# Changes to a minibinder against a DUF995 domain

The starting design is a 65-residue minibinder modelled against a DUF995 domain-containing protein from the Rhizobium/Agrobacterium group. All structures and binding outcomes here are computer predictions, not measurements.

Target: MFKHSTFAPLIAVALFCLPAGAQAESFKSLTGQGYAVGPLAKNKAGIWGWTFMKSGTRYFCEMKVGVAYSGKEGMIGFTSSGRTISIDRGTYEANIGGPDASLPQYEDLKAGRLRASDVGSCRKQA

Starting design: MTKIYVRRTKYYFEVRGRFRDKDSGSERSIVFRFPPSYTQEQGLVVFLAFARRNGLDVDYEVVNE

Structure prediction before any mutation:
Amino acid sequence: MFKHSTFAPLIAVALFCLPAGAQAESFKSLTGQGYAVGPLAKNKAGIWGWTFMKSGTRYFCEMKVGVAYSGKEGMIGFTSSGRTISIDRGTYEANIGGPDASLPQYEDLKAGRLRASDVGSCRKQA
Amino acid sequence: MTKIYVRRTKYYFEVRGRFRDKDSGSERSIVFRFPPSYTQEQGLVVFLAFARRNGLDVDYEVVNE
């Protein structure tokens, strides 16, 4: 059985003005909702980041870290081509005027032990 | 768009740029120097990481001197 509104010539013009934009979230929002953070990986576009996952819903959050300390004496750089390279820590520190306490550890980034400052845009995955 | 200037001398590889300080509106110059064996990729990764953490626009153009 069909349940119809009356035939009205004025019903037929519905413009879909709803944007189908990507749903953006923040690191704080996703962690506050209990999303679990996966290991550091590159997405299909070659961008470093992490999958955040809860109940089958997944976001990918891009890394916004350019350099990280590694262990006691090491440093890792993340190139624009999506590679990791070794950086001389002493040369970095000479250029910036000393040790940089704000840098994350690469080991923490790999494991998904993140701070809000490590994380850029988060986008829902299909 | 920020222009980032690179040049290589016998004694160092240099990366420099100018950016507008968002808080003061003043222009600041940043100059990093690396051992002459540094590649452009190595120097840029360090320079860009510092610049981004200080609020520079990530849109840039490299100018070889």

The binder's helix lies across target strands, with Val45 against the target's Gly77, Phe78, Thr79, Ile85 and Ile87, and Val46 against Ile87 and Tyr92. Toward either end, binder Glu41 and Arg53 form salt bridges with target Arg83 and Asp100. The binder's third strand, carrying Phe32, Arg33 and Phe34, runs beside the target helix spanning Thr91 to Ile96. Each mutant is built on and compared with the best design so far, the incumbent.

## V45T

V45T is expected to enhance affinity, and the mutant becomes the incumbent. Threonine keeps valine's branched shape but swaps a methyl for a hydroxyl. It retains target Gly77 and Ile85 while touching less of the surrounding surface, so the contacts do not explain the gain.

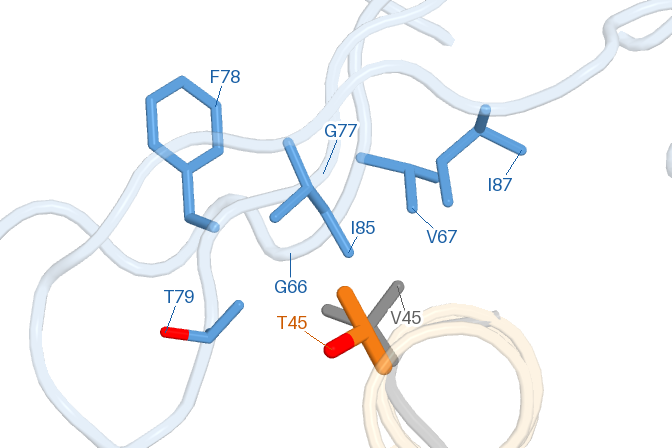
V45T near target Gly77, Thr79, Ile85 and Ile87, with the old side chain gray, the new one orange and target residues blue. Each close-up shows one of several predicted models, with close polar atoms joined by dashes; a bond that most other predictions lack is treated as absent in the text.

## V46A

Affinity is expected to rise with V46A, which is carried forward. Alanine gives up target Ile87 but keeps Tyr92. Binder Phe32, Tyr38 and Glu41 gain contact with target Tyr92, Asp88 and Ile85, respectively, suggesting that a smaller side chain lets the binder settle closer.

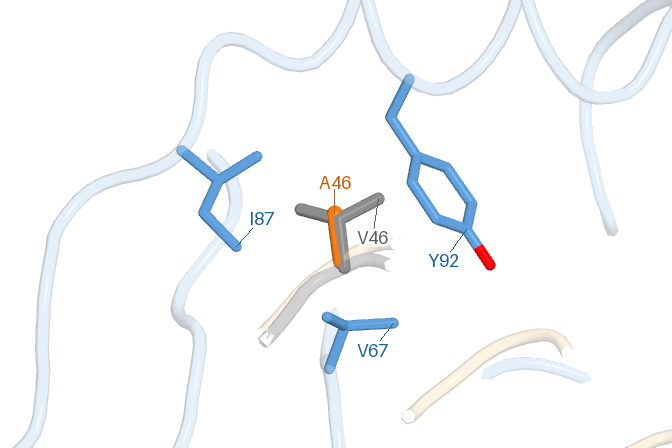
V46A beside target Val67, Ile87 and Tyr92.

## P35Q

P35Q is expected to reduce affinity sharply. The loop proline touches target Thr91, whereas the glutamine mutant has no reliable placement. Proline's rigidity may help shape the turn from strand to helix.

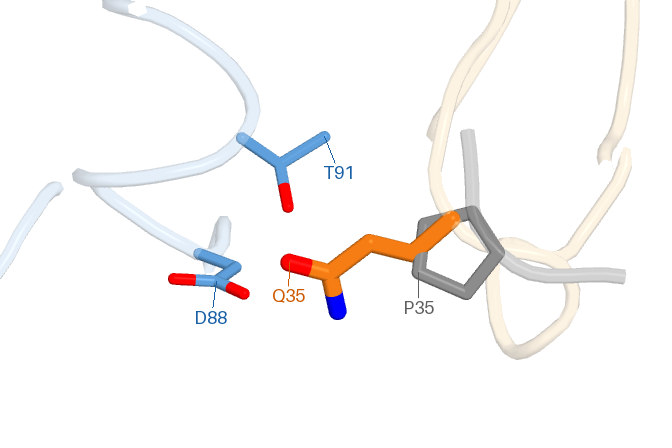
P35Q laid onto the earlier pose, near target Asp88 and Thr91.

## R33F

A large drop in affinity is expected for R33F. Arg33 hydrogen-bonds to target Asn95 through its backbone, which phenylalanine could also do in principle. The contacts therefore leave it unclear why this mutant cannot be docked with confidence.

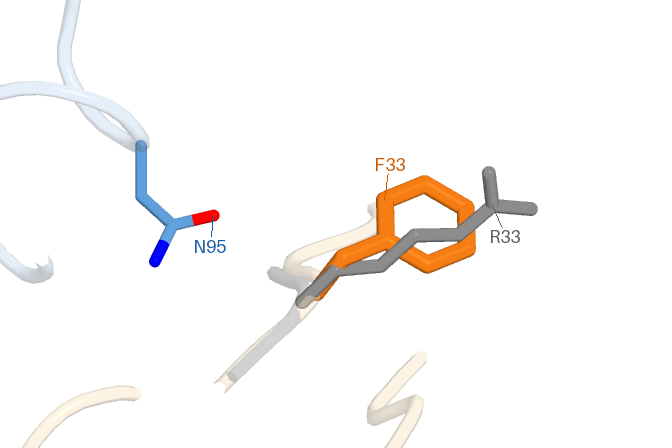
R33F laid onto the earlier pose, beside target Asn95.

## I4V

I4V is expected to leave affinity about the same and is not kept. Neither side chain on the binder's first strand consistently touches the target. Binder Phe32 loses contact with target Tyr92, at no evident cost.

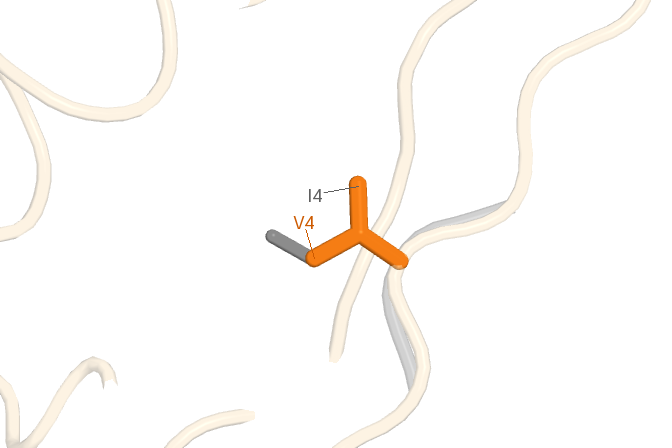
I4V, with no target residue close enough to draw.

## E41Y

With E41Y, affinity is expected to fall steeply. Glu41 rests against target Thr79 and Ile85 and pairs with Arg83. Tyrosine is bulkier and cannot make that salt bridge, which may be why the mutant's pose is uncertain.

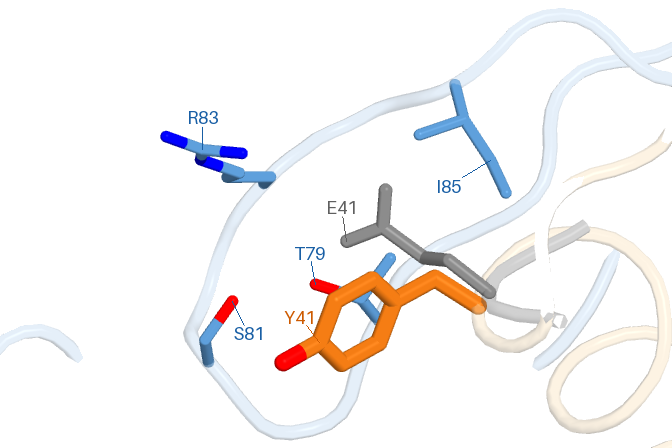
E41Y among target Thr79, Ser81, Arg83 and Ile85.

## E41R

E41R is also expected to reduce affinity greatly, and yields no dependable pose. It would put a positive charge where glutamate pairs with target Arg83. Together with the tyrosine result, this suggests that the site favors an acid.

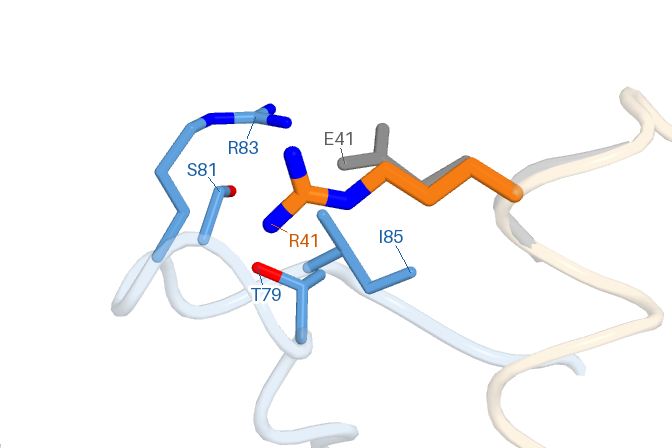
E41R laid onto the earlier pose, near target Thr79, Arg83 and Ile85.

## F32I

The expected effect of F32I is a severe loss of affinity. The Phe32 ring meets target Tyr92, Asn95 and Ile96, while the isoleucine mutant finds no convincing position. A shorter, branched side chain probably cannot cover the same surface, even though it is hydrophobic.

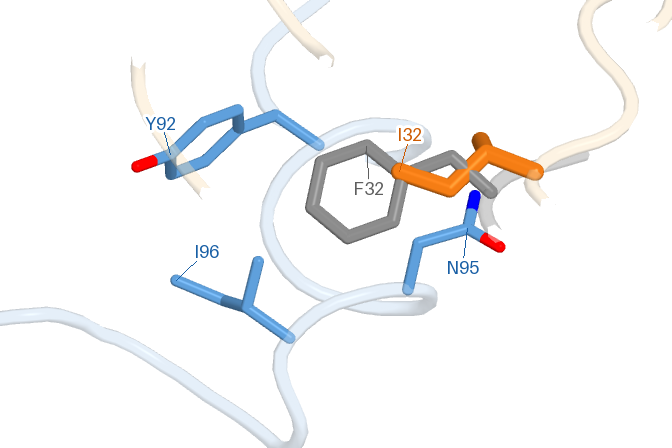
F32I facing target Tyr92, Asn95 and Ile96.

## F32Y/R33V/T45L/R53L

F32Y/R33V/T45L/R53L is expected to reduce affinity by a wide margin, leaving the pose unresolved. It alters both strand residues facing target Asn95, adds bulk over target Gly77 and removes the arginine that hydrogen-bonds to target Ser102. No single change can be blamed.

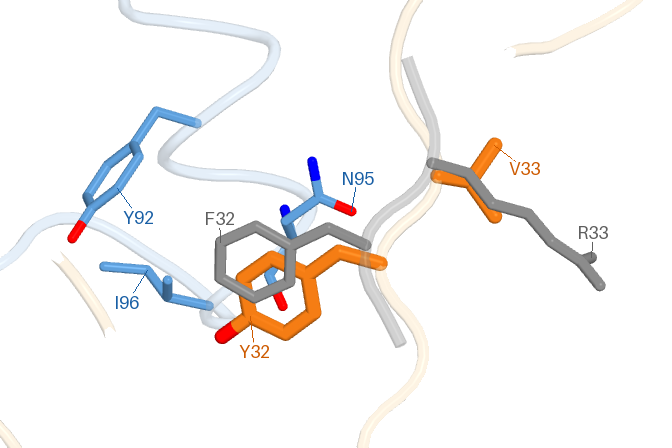
F32Y and R33V laid onto the earlier pose, beside target Tyr92, Asn95 and Ile96.

## E14T/V31L/F50H/N54K

An increase in affinity is expected from E14T/V31L/F50H/N54K, which becomes the incumbent. His50, a more polar ring, keeps phenylalanine's contact with target Ile96. Leu31 only grazes target Asn95, as valine does, and positions 14 and 54 make no lasting contact before or after.

Elsewhere, binder Tyr38 regains contact with target Thr91, and binder Arg53 is no longer near the like-charged target Arg115. Both shifts could help, but the credit belongs to the set as a whole.

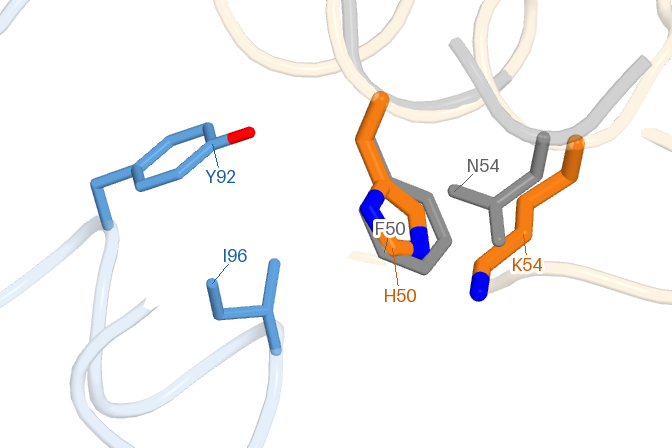
F50H and N54K, with target Tyr92 and Ile96.

## Q42F/T45G/H50S/R53S

Q42F/T45G/H50S/R53S is expected to cut affinity heavily, and no trustworthy complex emerges. Phenylalanine lacks the amide with which Gln42 can hydrogen-bond to the backbone of target Ser86. The other changes strip away side chains facing target Ile85, Ile96 and Asp100, and glycine may loosen the helix. Their separate effects are unresolved here.

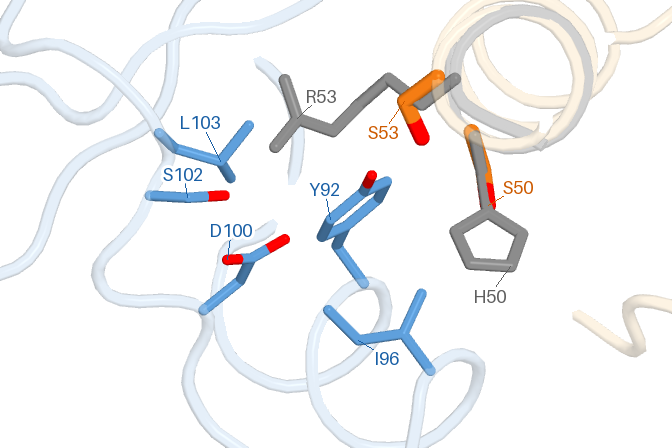
H50S and R53S laid onto the earlier pose, near target Ile96, Asp100, Ser102 and Leu103.

## L31P

L31P is expected to reduce affinity. Leucine and proline both just brush target Asn95, so the contacts offer no explanation. Proline fits poorly in strands and may disturb the one that presents the binder's Phe32 and Arg33.

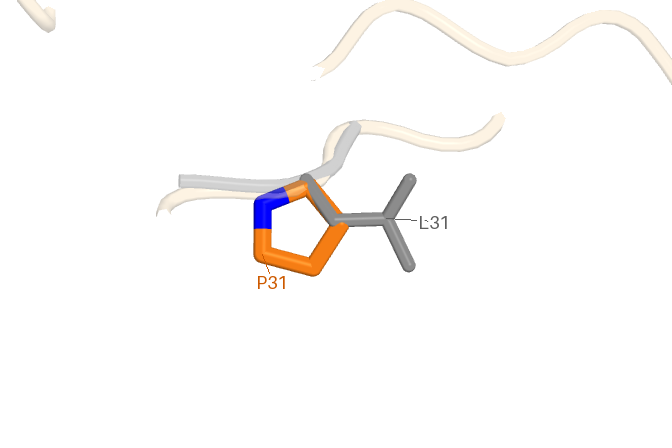
L31P, with no target residue near enough to show.

## E65Q

Little change in affinity is expected from E65Q, and the incumbent stays. It neutralizes the side chain of the binder's last residue, which has no stable target contact in either form.

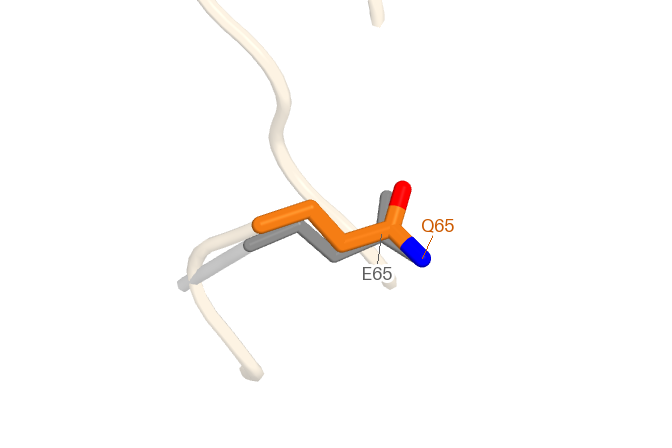
E65Q, with no target residue in drawing range.

## Y60R

Affinity is expected to decline with Y60R. Tyr60, on the binder's fourth strand, skims target Ser80, and arginine loses even that. So marginal a contact hardly explains the result; the ring may instead support the binder's own fold.

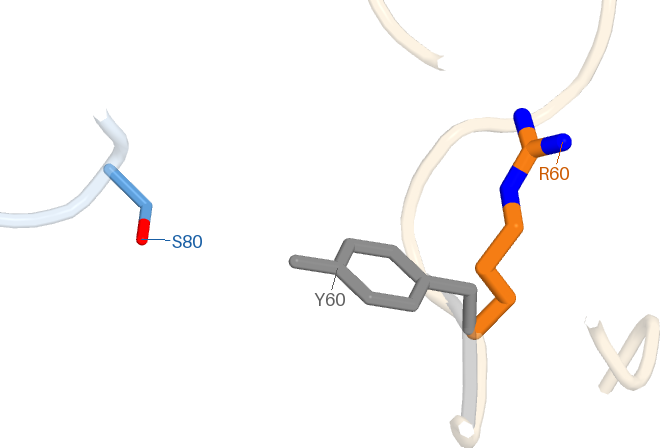
Y60R near target Ser80.

## F32Y/P35Q/R53K/Y60D

F32Y/P35Q/R53K/Y60D is expected to reduce affinity substantially. The binder shifts, with Tyr32 leaving the target helix for Thr79 and Ile85, and Gln35 hydrogen-bonding to target Met63 and Ser80. Lys53 lies against target Ser86, Ile87 and Asp88, without the former salt bridge to Asp100, while Asp60 makes no regular contact.

The new contacts evidently do not compensate. P35Q is unfavorable alone and may contribute, though the other changes could as well.

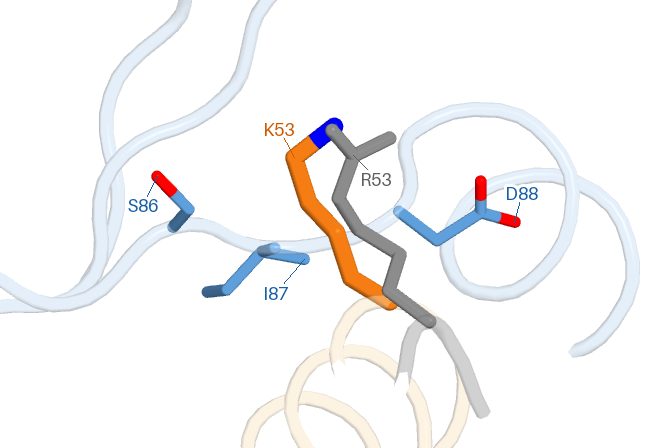
R53K near target Ser86, Ile87 and Asp88, with the old binder laid onto the new pose.

## L31F/F34W/E41D/A49T

Lower affinity is expected for L31F/F34W/E41D/A49T. Trp34 reaches beyond target Thr91 to Ile87 and Tyr92, and the shorter Asp41 keeps the salt bridge to target Arg83 but loses Ile85. Phe31 and Thr49 touch the same residues as their predecessors.

Binder Tyr38 loses its packing against target Asp88 and Thr91, and Thr45 loses target Ile85. Added bulk may hold the surfaces apart, but no change is isolated.

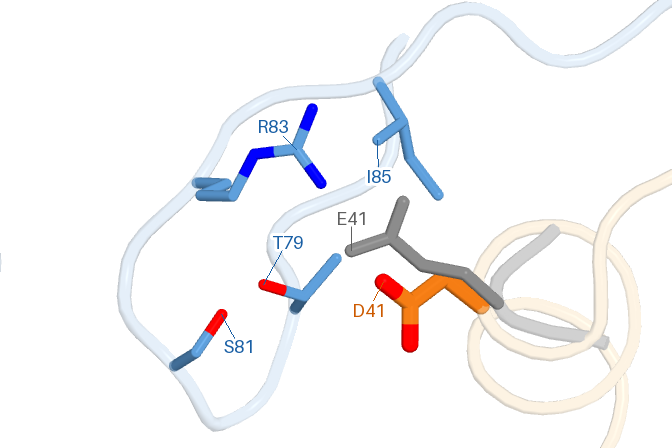
E41D among target Thr79, Ser81, Arg83 and Ile85.

## A46L

A46L is expected to reduce affinity. Leucine touches target Ile87 as well as Tyr92, just as the original valine does, while binder Tyr38 stops packing against target Asp88. Both larger residues fare worse than alanine, suggesting that bulk here costs a closer fit elsewhere.

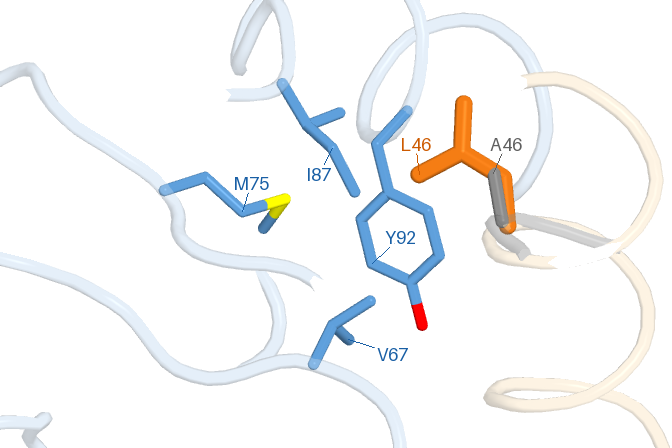
A46L among target Val67, Met75, Ile87 and Tyr92.

## R53S

R53S is expected to leave affinity essentially unchanged and is not adopted. Serine gives up the salt bridge to target Asp100, the hydrogen bond to Ser102 and the contact with Leu103. These interactions appear dispensable, perhaps because water competes for them. R53S alone thus does not account for the decline of Q42F/T45G/H50S/R53S.

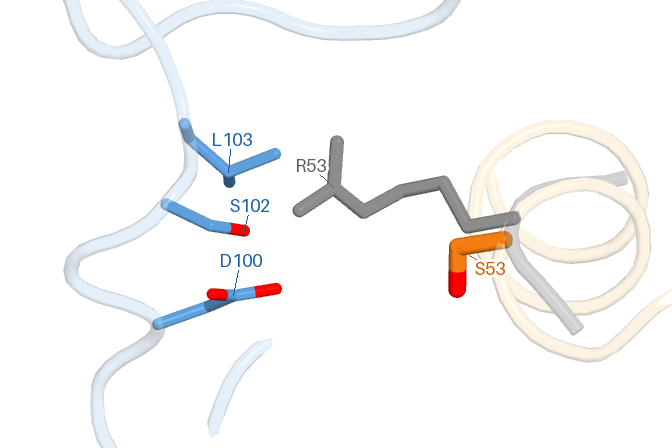
R53S near target Asp100, Ser102 and Leu103.

## The overall best design

The best design carries E14T/V31L/V45T/V46A/F50H/N54K. It has a confidently modelled interface and is expected to enhance affinity greatly over the starting design.

Final design: MTKIYVRRTKYYFTVRGRFRDKDSGSERSILFRFPPSYTQEQGLTAFLAHARRKGLDVDYEVVNE

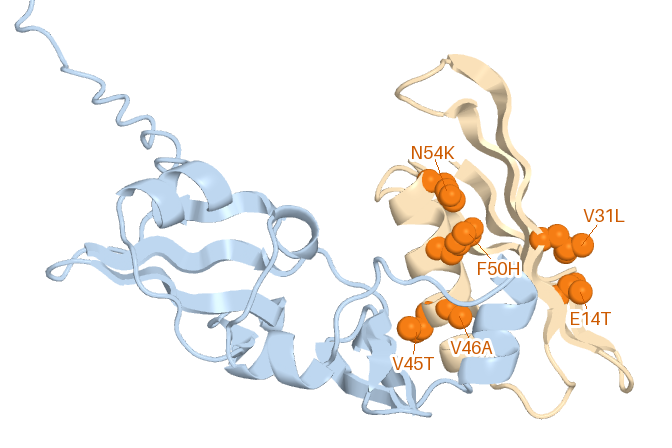
The whole final complex, with the target pale blue, the binder pale orange and side chains that differ from the start as orange spheres.

## What this target wants from a binder

The predictions favor a close-fitting helix with modest side chains at its center: threonine at binder position 45 over target Gly77 and Ile85, and alanine at 46 against target Tyr92. They also favor phenylalanine at 32 against the target helix and glutamate at 41 opposite target Arg83. Arg33 and Pro35 are best kept, although each is tested alone against only one alternative.

Binder Phe34, Tyr38, Gln42, Ala49 and His50 fill out the modelled interface, but their individual importance is untested. Binder positions 4, 53 and 65 tolerate the substitutions tried singly.

The predictions disfavor bulk at 46, tyrosine or arginine at 41, isoleucine at 32, proline at 31 and arginine at 60. Extra contacts at one position are a poor guide, since the fit of the whole interface appears to matter more.